# A nanobody against a Nocardia hydrogenase chaperone

The target was a hydrogenase formation chaperone of the HypC/HybG/HupF family from an unclassified Nocardia, possibly a single domain of the protein. The site combined a tyrosine-bearing loop with neighbouring strands that offered both charged and nonpolar side chains.

Target sequence: MCLGIPGRVLDILDGYHDQIALIDVSGEQRKVNIGLLGDDPARPGDWVIIHMGFVVEKTDEAGAAAVLDGLRLLQRGDQL

Starting nanobody (VHH): QVQLVESGGGLVQPGGSLRLSCVDSRSIPGASLVNWYRQAPGKERELVAALITDITESYADSVKGRFTISRDNAKNTVYLQMRDLKPEDTAVYYCNLDRLGGFSPGPWGQGTQVTVSS

In silico complex, binder last:
């Protein structure tokens, strides 16, 4: 089971029916499928949660930080 | 090292058909975005067709209804079927395979030349 990864939408790439976004994840750009969002599409500047190459939800900066904090807590638990 | 090999290009008359192929000799497991681009002399490379997660087909307006993208995962081969070819379709055609959610873009091949003239 993989946890969701927070990121920020940089651009909606042309030519993919608005289904592919370029998303910043910790300073690295990734192409990610945003088609699961349906009528609530991701837009440049949005904070999002990514799982298995898809955006699964939109969030905000605080929500992204909370997800990141949760990932860090799980890493500490695994190391103990 | 060569990761993608495009083939199937050639010289064809207007109205003709060609099927381009793209083979990944190393097999890229989990690639979920298939792209065909083209580049005419003096122009930027443009996206012509895409297959998104083996489900959604997307085409540039200039080729809709004439081009069809497909993939045979068992053969690690991607196709671009081109019909009703026009002089404006003259270009070098490139395939590109990406893993969605990954850090690196997929490799570029050397391309295959398509020339449409009378």
């Amino acid at each position: 089971m993989c946890l969701g990864i927070p990121g920020r939408v940089l651009d909606i790439l042309d030519g993919y029916h608005d289904q592919i976004a370029l998303i910043d994840v910790s300073g690295e750009q990734r192409k990610v499928n945003i088609g699961l969002l349906g009528d609530d599409p991701a837009r440049p500047g949005d904070w999002v949660i990514i799982h298995m190459g898809f955006v699964v939800e939109k969030t905000d900066e605080a929500g992204a930080a909370a997800v990141l904090d949760g990932l860090r807590l799980l890493q500490r638990g695994d190391q103990l | 090292q060569v990761q993608l090999v495009e083939s199937g290009g050639g010289l064809v008359q207007p109205g003709g058909s060609l099927r381009l192929s793209c083979v990944d000799s190393r097999s890229i497991p989990g690639a979920s975005l298939v792209n065909w681009y083209r580049q005419a002399p003096g122009k930027e490379r443009e996206l012509v067709a895409a297959l998104i997660t083996d489900i959604t087909e997307s085409y540039a307006d200039s080729v809709k209804g004439r081009f069809t993208i497909s993939r045979d995962n068992a053969k690690n081969t991607v196709y671009l079927q081109m019909r009703d070819l026009k002089p404006e379709d003259t270009a070098v055609y490139y395939c590109n395979l990406d893993r969605l959610g990954g850090f690196s873009p997929g490799p570029w091949g050397q391309g295959t030349q398509v020339t449409v003239s009378s």

Residues were numbered sequentially along each chain, not by an antibody scheme. Structures and binding outcomes alike came from computation, not measurement. Each mutant was made from, and compared with, the best design so far, called the baseline.

## The Tyr16 loop and the Lys31 strand

In the starting model, the target's Tyr16 was surrounded by the nanobody's Leu33, Asn35, Leu47, Ala50 and Ile52. The binder's CDR3 ran along the strand bearing the target's Lys31, which formed a salt bridge with the binder's Asp98.

The first mutant combined Leu33 to Glu in CDR1, Ser58 to Gln in CDR2, and Gly101 to Gln and Phe103 to Thr in CDR3. It was predicted to diminish binding sharply. Leu33 had lain against the target's Tyr16 and Ile20, and Ser58 had hydrogen-bonded to the target's Gly15 backbone. Gly101 had bonded to the target's Arg30 and Lys31 through its own backbone, while Phe103 had covered the target's Glu28 and Arg30. The mutant could not be placed reliably. A charge on a nonpolar patch was a plausible liability, but no single replacement could be blamed.

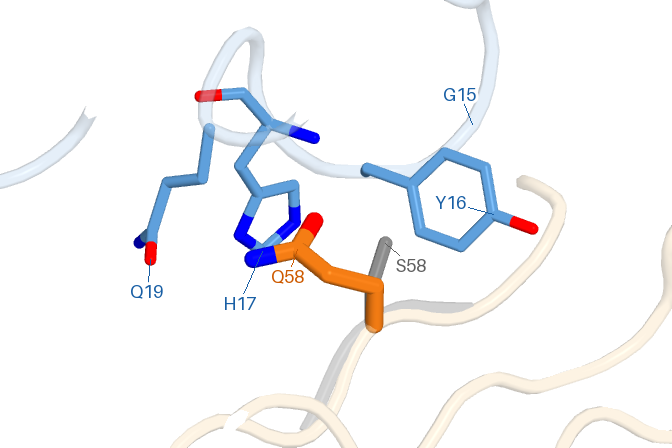
Ser58 to Gln, laid onto the earlier pose near the target's Gly15, Tyr16 and His17, with the old side chain gray, the new one orange and target residues blue. Here and below, any dashes link polar atoms that lie close in one sampled model; the discussion ignores those that don't recur across predictions.

Leu33 to Phe with Leu100 to Ile, in CDR1 and CDR3, was also predicted to diminish binding greatly. Both leucines had touched the target's Ile20, and Leu100 had reached the target's Lys31 and Val32 as well. No trustworthy pose emerged. Both replacements were hydrophobic, which suggested that shape mattered too.

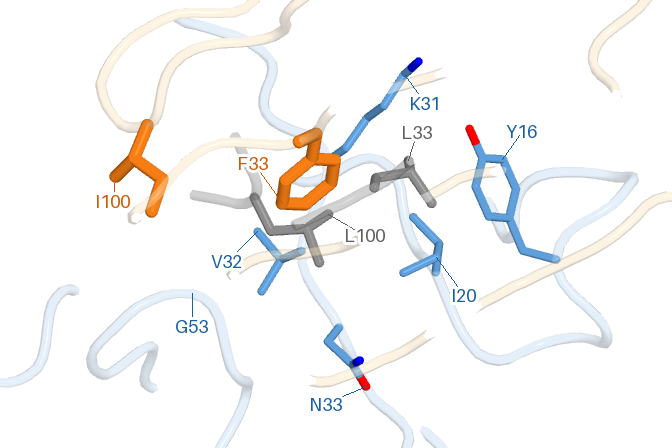
Leu33 to Phe and Leu100 to Ile, with the target's Tyr16, Ile20, Lys31 and Val32.

Within CDR3, Gly101 to Asp plus Phe103 to Gln diminished predicted binding. The pair added a side chain where the binder's backbone met the target's, and removed the ring beside the target's Glu28 and Arg30. The placement was too uncertain to show what the new residues did.

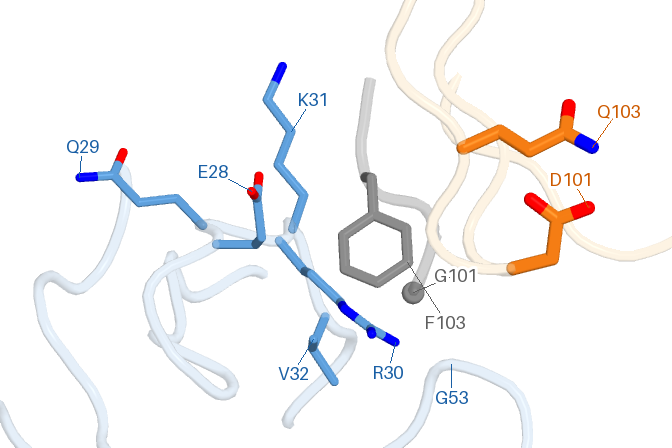
Gly101 to Asp and Phe103 to Gln, laid onto the earlier pose along the target's Glu28 to Val32.

A mutant joining Leu33 to Tyr with the CDR2 replacements Ala50 to Leu, Ile52 to Leu and Ser58 to Asn was expected to diminish binding severely. The first three positions had all bordered the target's Tyr16, and Ser58 had held the adjacent backbone. Added bulk may have crowded the ring, although there was no dependable model to confirm it. The starting design remained the baseline.

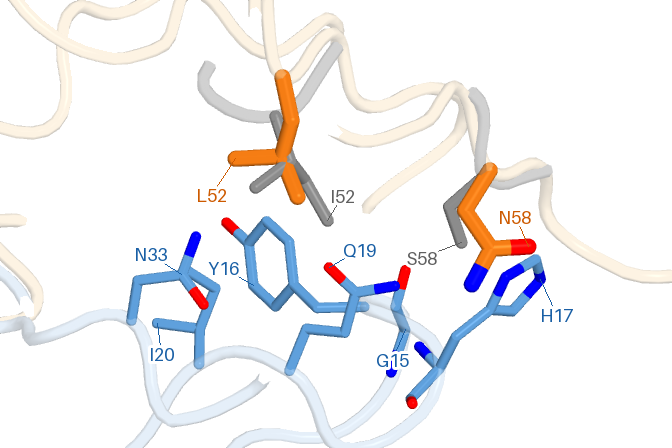
Ile52 to Leu and Ser58 to Asn, laid onto the earlier pose near the target's Gly15, Tyr16, Gln19 and Ile20.

## CDR1, CDR2 and their neighbours

Ala31 to Asn in CDR1, together with Thr53 to Ser in CDR2, was predicted to boost binding greatly. Ala31 had made no lasting contact, and Thr53 had only grazed the target's Asn33 and Phe54. The new Asn31 hydrogen-bonded to the backbone of the target's Met52 and Gly53 and rested against that glycine and Phe54. The new Ser53 bonded to the target's Asn33 and also met Phe54. Short polar side chains apparently suited these exposed polar groups, though the gain belonged to the pair. This mutant became the baseline.

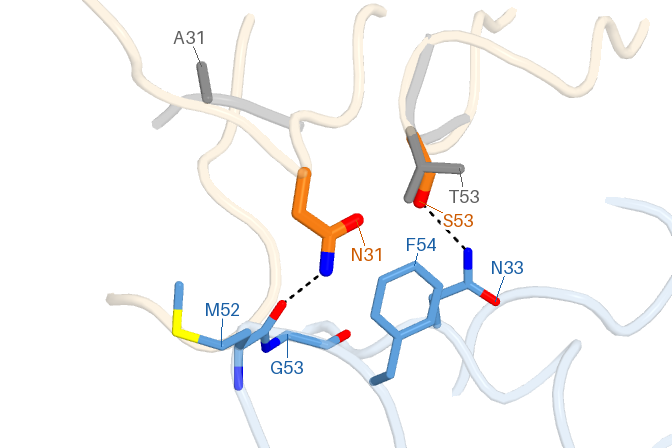
Ala31 to Asn and Thr53 to Ser, with the old binder laid onto the new pose beside the target's Asn33, Met52, Gly53 and Phe54.

The next mutant carried Asn31 to Leu, Tyr59 to Leu, Leu100 to Ile and Phe103 to Tyr, spanning all three CDRs, and was predicted to diminish binding steeply. Leu31, lacking an amide, lost the backbone bonds and merely brushed the target's Met52. Ile100 touched the target's Val32 and Gly53 but no longer Ile20 or Lys31. Position 59 stayed at the fringe of the target's His17. Tyr103 gained a hydrogen bond to the target's Glu28, and the binder's Asp98 settled against Lys31, but these gains evidently did not compensate.

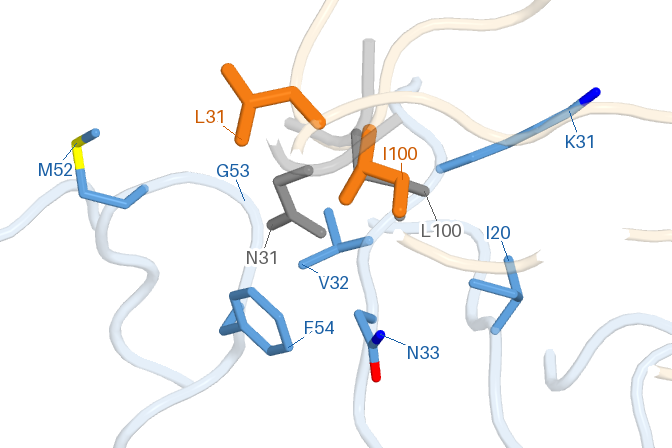
Leu100 to Ile and Asn31 to Leu, with the target's Ile20, Lys31, Val32, Met52 and Gly53.

A large drop in predicted binding also followed Asn31 to Phe, Leu33 to Val, Ile52 to Leu and Ser58 to Ala. These CDR1 and CDR2 replacements removed the amide that bonded to the target's backbone and the hydroxyl that by then engaged the target's Gly15 and His17. They also reshaped the surface facing the target's Tyr16 and Ile20. With no reliable pose, the causes could not be separated.

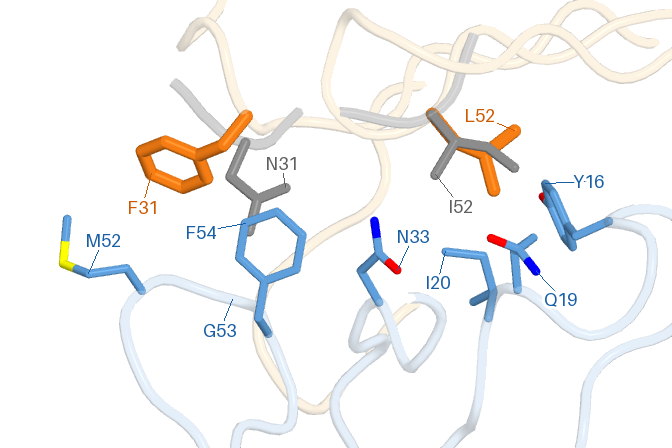
Ile52 to Leu and Asn31 to Phe, laid onto the earlier pose near the target's Tyr16, Ile20, Met52 and Phe54.

## CDR3 and the Glu28 to Lys31 stretch

Val34 to Asp in CDR1, Glu57 to Thr in CDR2, and Phe103 to Pro and Ser104 to Glu in CDR3 were together predicted to boost binding. Position 34 had no steady contact before or after. Thr57 newly skimmed the target's His17, and Glu104 the target's Gln29 and Lys31, while Pro103 gave up the phenylalanine's contact with the target's Glu28. These contacts did not explain the gain; a stiffer loop or an acid near the lysine might have contributed. All four replacements were carried forward.

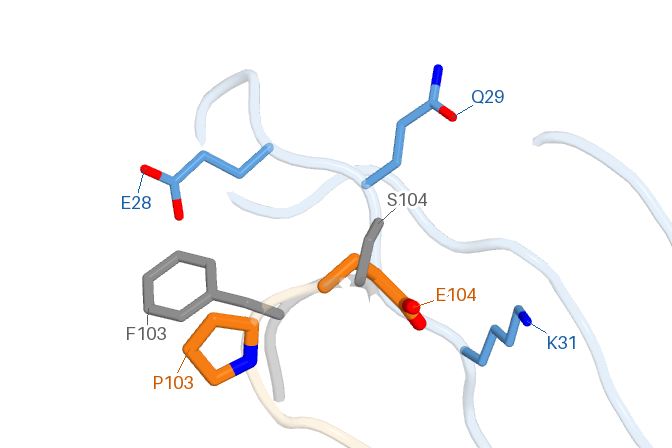
Phe103 to Pro and Ser104 to Glu, with the target's Glu28, Gln29 and Lys31.

Gly102 to Ser, alone in CDR3, boosted predicted binding further. The glycine had lightly touched the target's Arg30, and the serine lightly touched both it and Gln29. The binder's neighbouring Pro103 now rested on the target's Glu28, so serine may have helped by settling the loop. It joined the baseline.

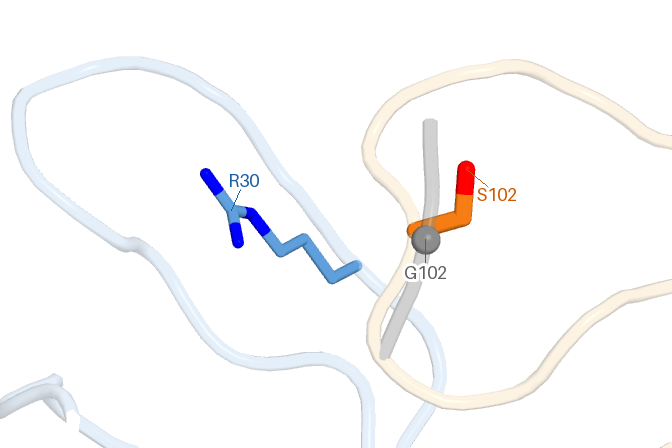
Gly102 to Ser beside the target's Arg30.

One position earlier, Gly101 to Asp was predicted to diminish binding heavily. The aspartate formed a salt bridge with the target's Arg30, touched the target's Gly53 and kept the backbone pairing with the target's Lys31. However, the glycine's backbone bond to Arg30 disappeared. The binder's Asn31 also lost its bond to Gly53, and its Leu100 left the target's Ile20. Making room for a side chain seemed to cost more than the charge pair returned.

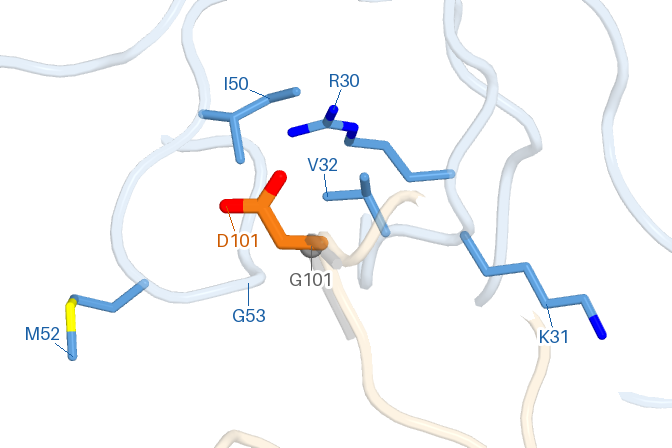
Gly101 to Asp among the target's Arg30, Lys31, Val32 and Gly53.

## CDR2 and the target's Asn33

Replacing the binder's Asp54 with Gly left predicted binding essentially unchanged. Neither residue held a steady contact with the target, consistent with a CDR2 position outside the interface. The baseline kept its aspartate.

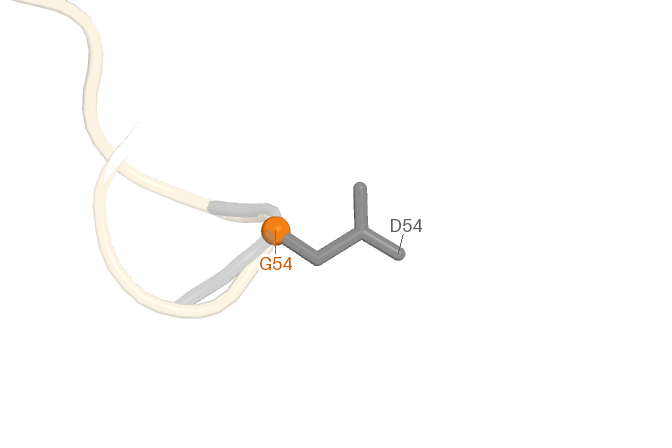
Asp54 to Gly, with no target residue close enough to be drawn.

Ile52 to Ser was expected to diminish binding strongly. The isoleucine had lain against the target's Tyr16 and Ile20, whereas the serine hydrogen-bonded to the target's Asn33. The binder's Ser58 now touched Tyr16, but its Asn31 lost its hold on the target's Met52, Gly53 and Phe54. The nonpolar bulk probably both covered the hydrophobic patch and kept CDR1 in position.

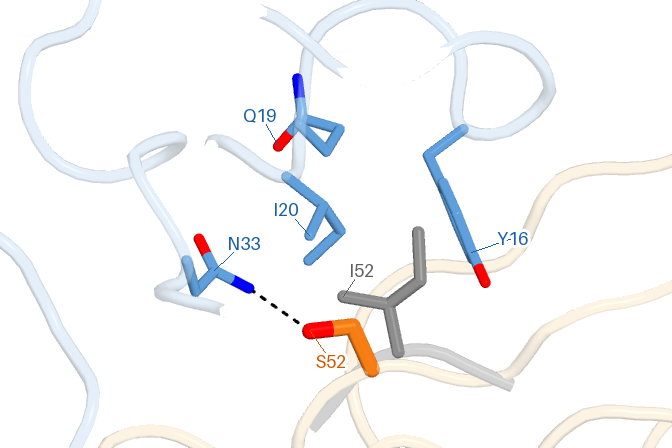
Ile52 to Ser, with the target's Tyr16, Gln19, Ile20 and Asn33.

The adjacent replacement, Ser53 to Asn, was predicted to diminish binding. Asparagine preserved the hydrogen bond to the target's Asn33 but not the contact with Phe54. The binder's Asn31 also lost that ring and its bond to the target's Gly53. The larger side chain apparently fitted this corner less well.

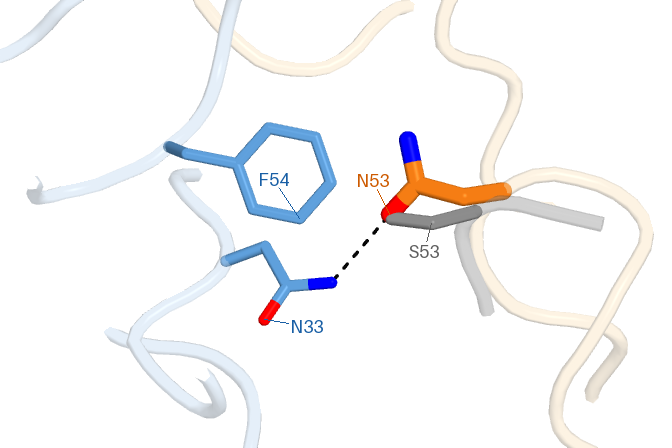
Ser53 to Asn beside the target's Asn33 and Phe54.

## The Ile20 patch

Made on its own, Leu100 to Ile greatly diminished predicted binding. This CDR3 leucine had spanned the target's Ile20, Lys31, Val32 and Gly53. Isoleucine kept the last two and added the target's Asn33, but again missed Ile20 and Lys31, and the binder's Ser53 parted from the target's Phe54. Branching closer to the backbone probably denied it the leucine's reach.

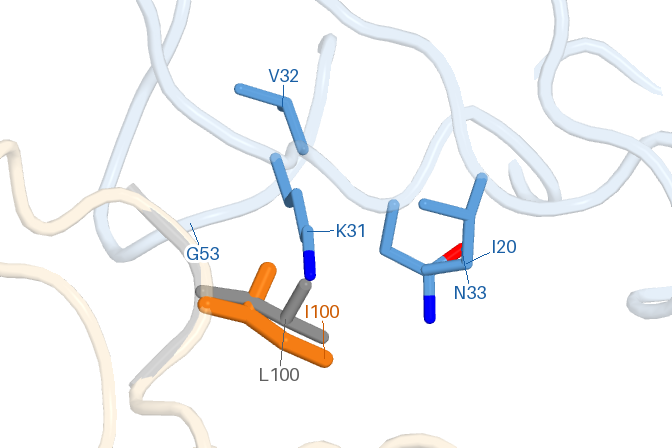
Leu100 to Ile, with the target's Ile20, Lys31, Val32, Asn33 and Gly53.

In CDR1, Leu33 to Tyr by itself was predicted to diminish binding sharply. The leucine's fit against the target's Tyr16 and Ile20 gave way to a complex that could not be modelled with confidence. Every mutant altered at this position had fared badly, suggesting a space matched to leucine, although only tyrosine was tested alone.

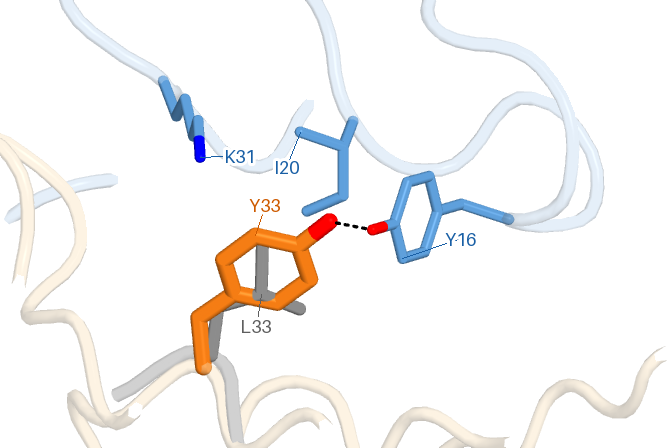
Leu33 to Tyr near the target's Tyr16, Ile20 and Lys31.

## The Met52 to Phe54 segment

Returning the binder's Asn31 to Ala was predicted to diminish binding by a wide margin. Alanine made no lasting contact, forfeiting the bonds to the target's Met52 and Gly53 backbone and the contact with Phe54. The binder's Ser53 lost Phe54 too. This isolated the CDR1 asparagine's contribution and suggested that it also steadied CDR2.

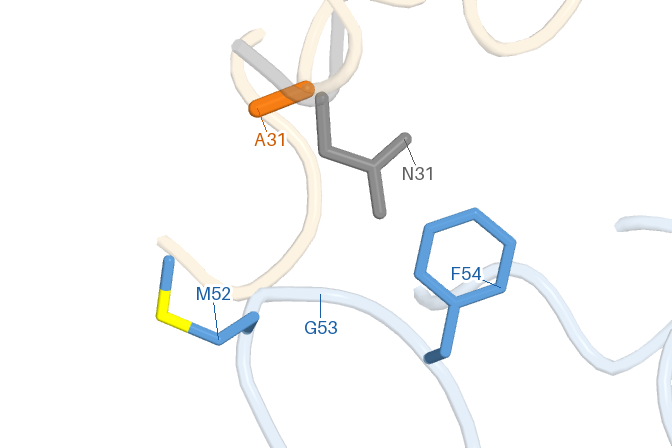
Asn31 to Ala beside the target's Met52, Gly53 and Phe54.

Asn31 to Ala combined with Ile55 to Val in CDR2 diminished predicted binding as well, though less severely. Alanine only grazed the target's Met52 and Phe54, and the binder's Ser53 again left that ring. Position 55 had no steady contact with either side chain, so the milder loss had no clear explanation.

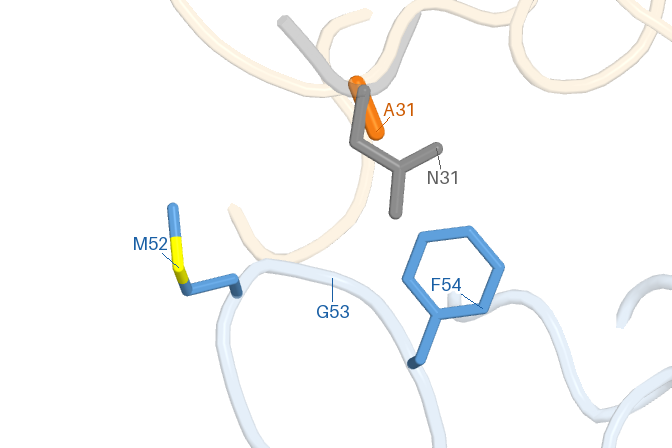
Asn31 to Ala in the double mutant, with the target's Met52, Gly53 and Phe54.

## The interface as a whole

The best design was the baseline established by Gly102 to Ser. It also carried Ala31 to Asn, Val34 to Asp, Thr53 to Ser, Glu57 to Thr, Phe103 to Pro and Ser104 to Glu. Together these were predicted to boost binding greatly over the start, with a confidently modelled interface.

Final nanobody: QVQLVESGGGLVQPGGSLRLSCVDSRSIPGNSLDNWYRQAPGKERELVAALISDITTSYADSVKGRFTISRDNAKNTVYLQMRDLKPEDTAVYYCNLDRLGSPEPGPWGQGTQVTVSS

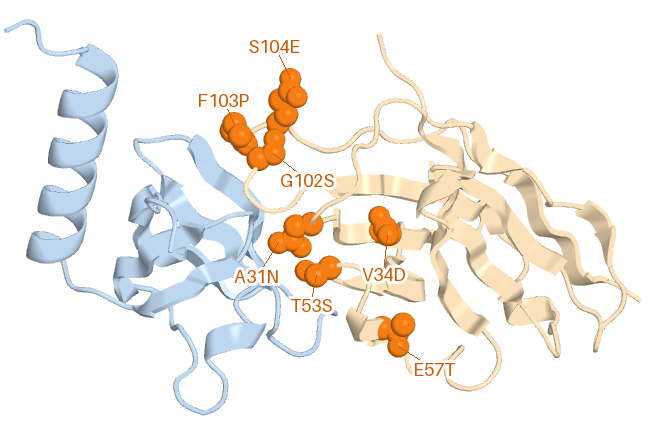
The final complex, with the target pale blue, the binder pale orange and side chains that differ from the start as orange spheres.

The predictions favored a closely fitted nonpolar centre: the binder's Leu33 and Ile52 against the target's Tyr16 and Ile20, and its Leu100 reaching from Ile20 to the Lys31 strand. Around this, they favored short polar residues, with the binder's Asn31 bonding to the target's Met52 and Gly53 backbone and its Ser53 to the target's Asn33. In CDR3 they favored glycine at 101 for backbone pairing and serine at 102, while position 103 did not need a ring. The binder's Asn35, Leu47, Ala50 and Ser58 held the Tyr16 loop and its Asp98 paired with the target's Lys31, though none was varied alone.

The models argued against an aromatic residue at binder position 33, isoleucine at 100, serine at 52, asparagine at 53, aspartate at 101 and loss of the amide at 31. A new hydrogen bond or salt bridge did not pay when it came at the expense of the surrounding fit.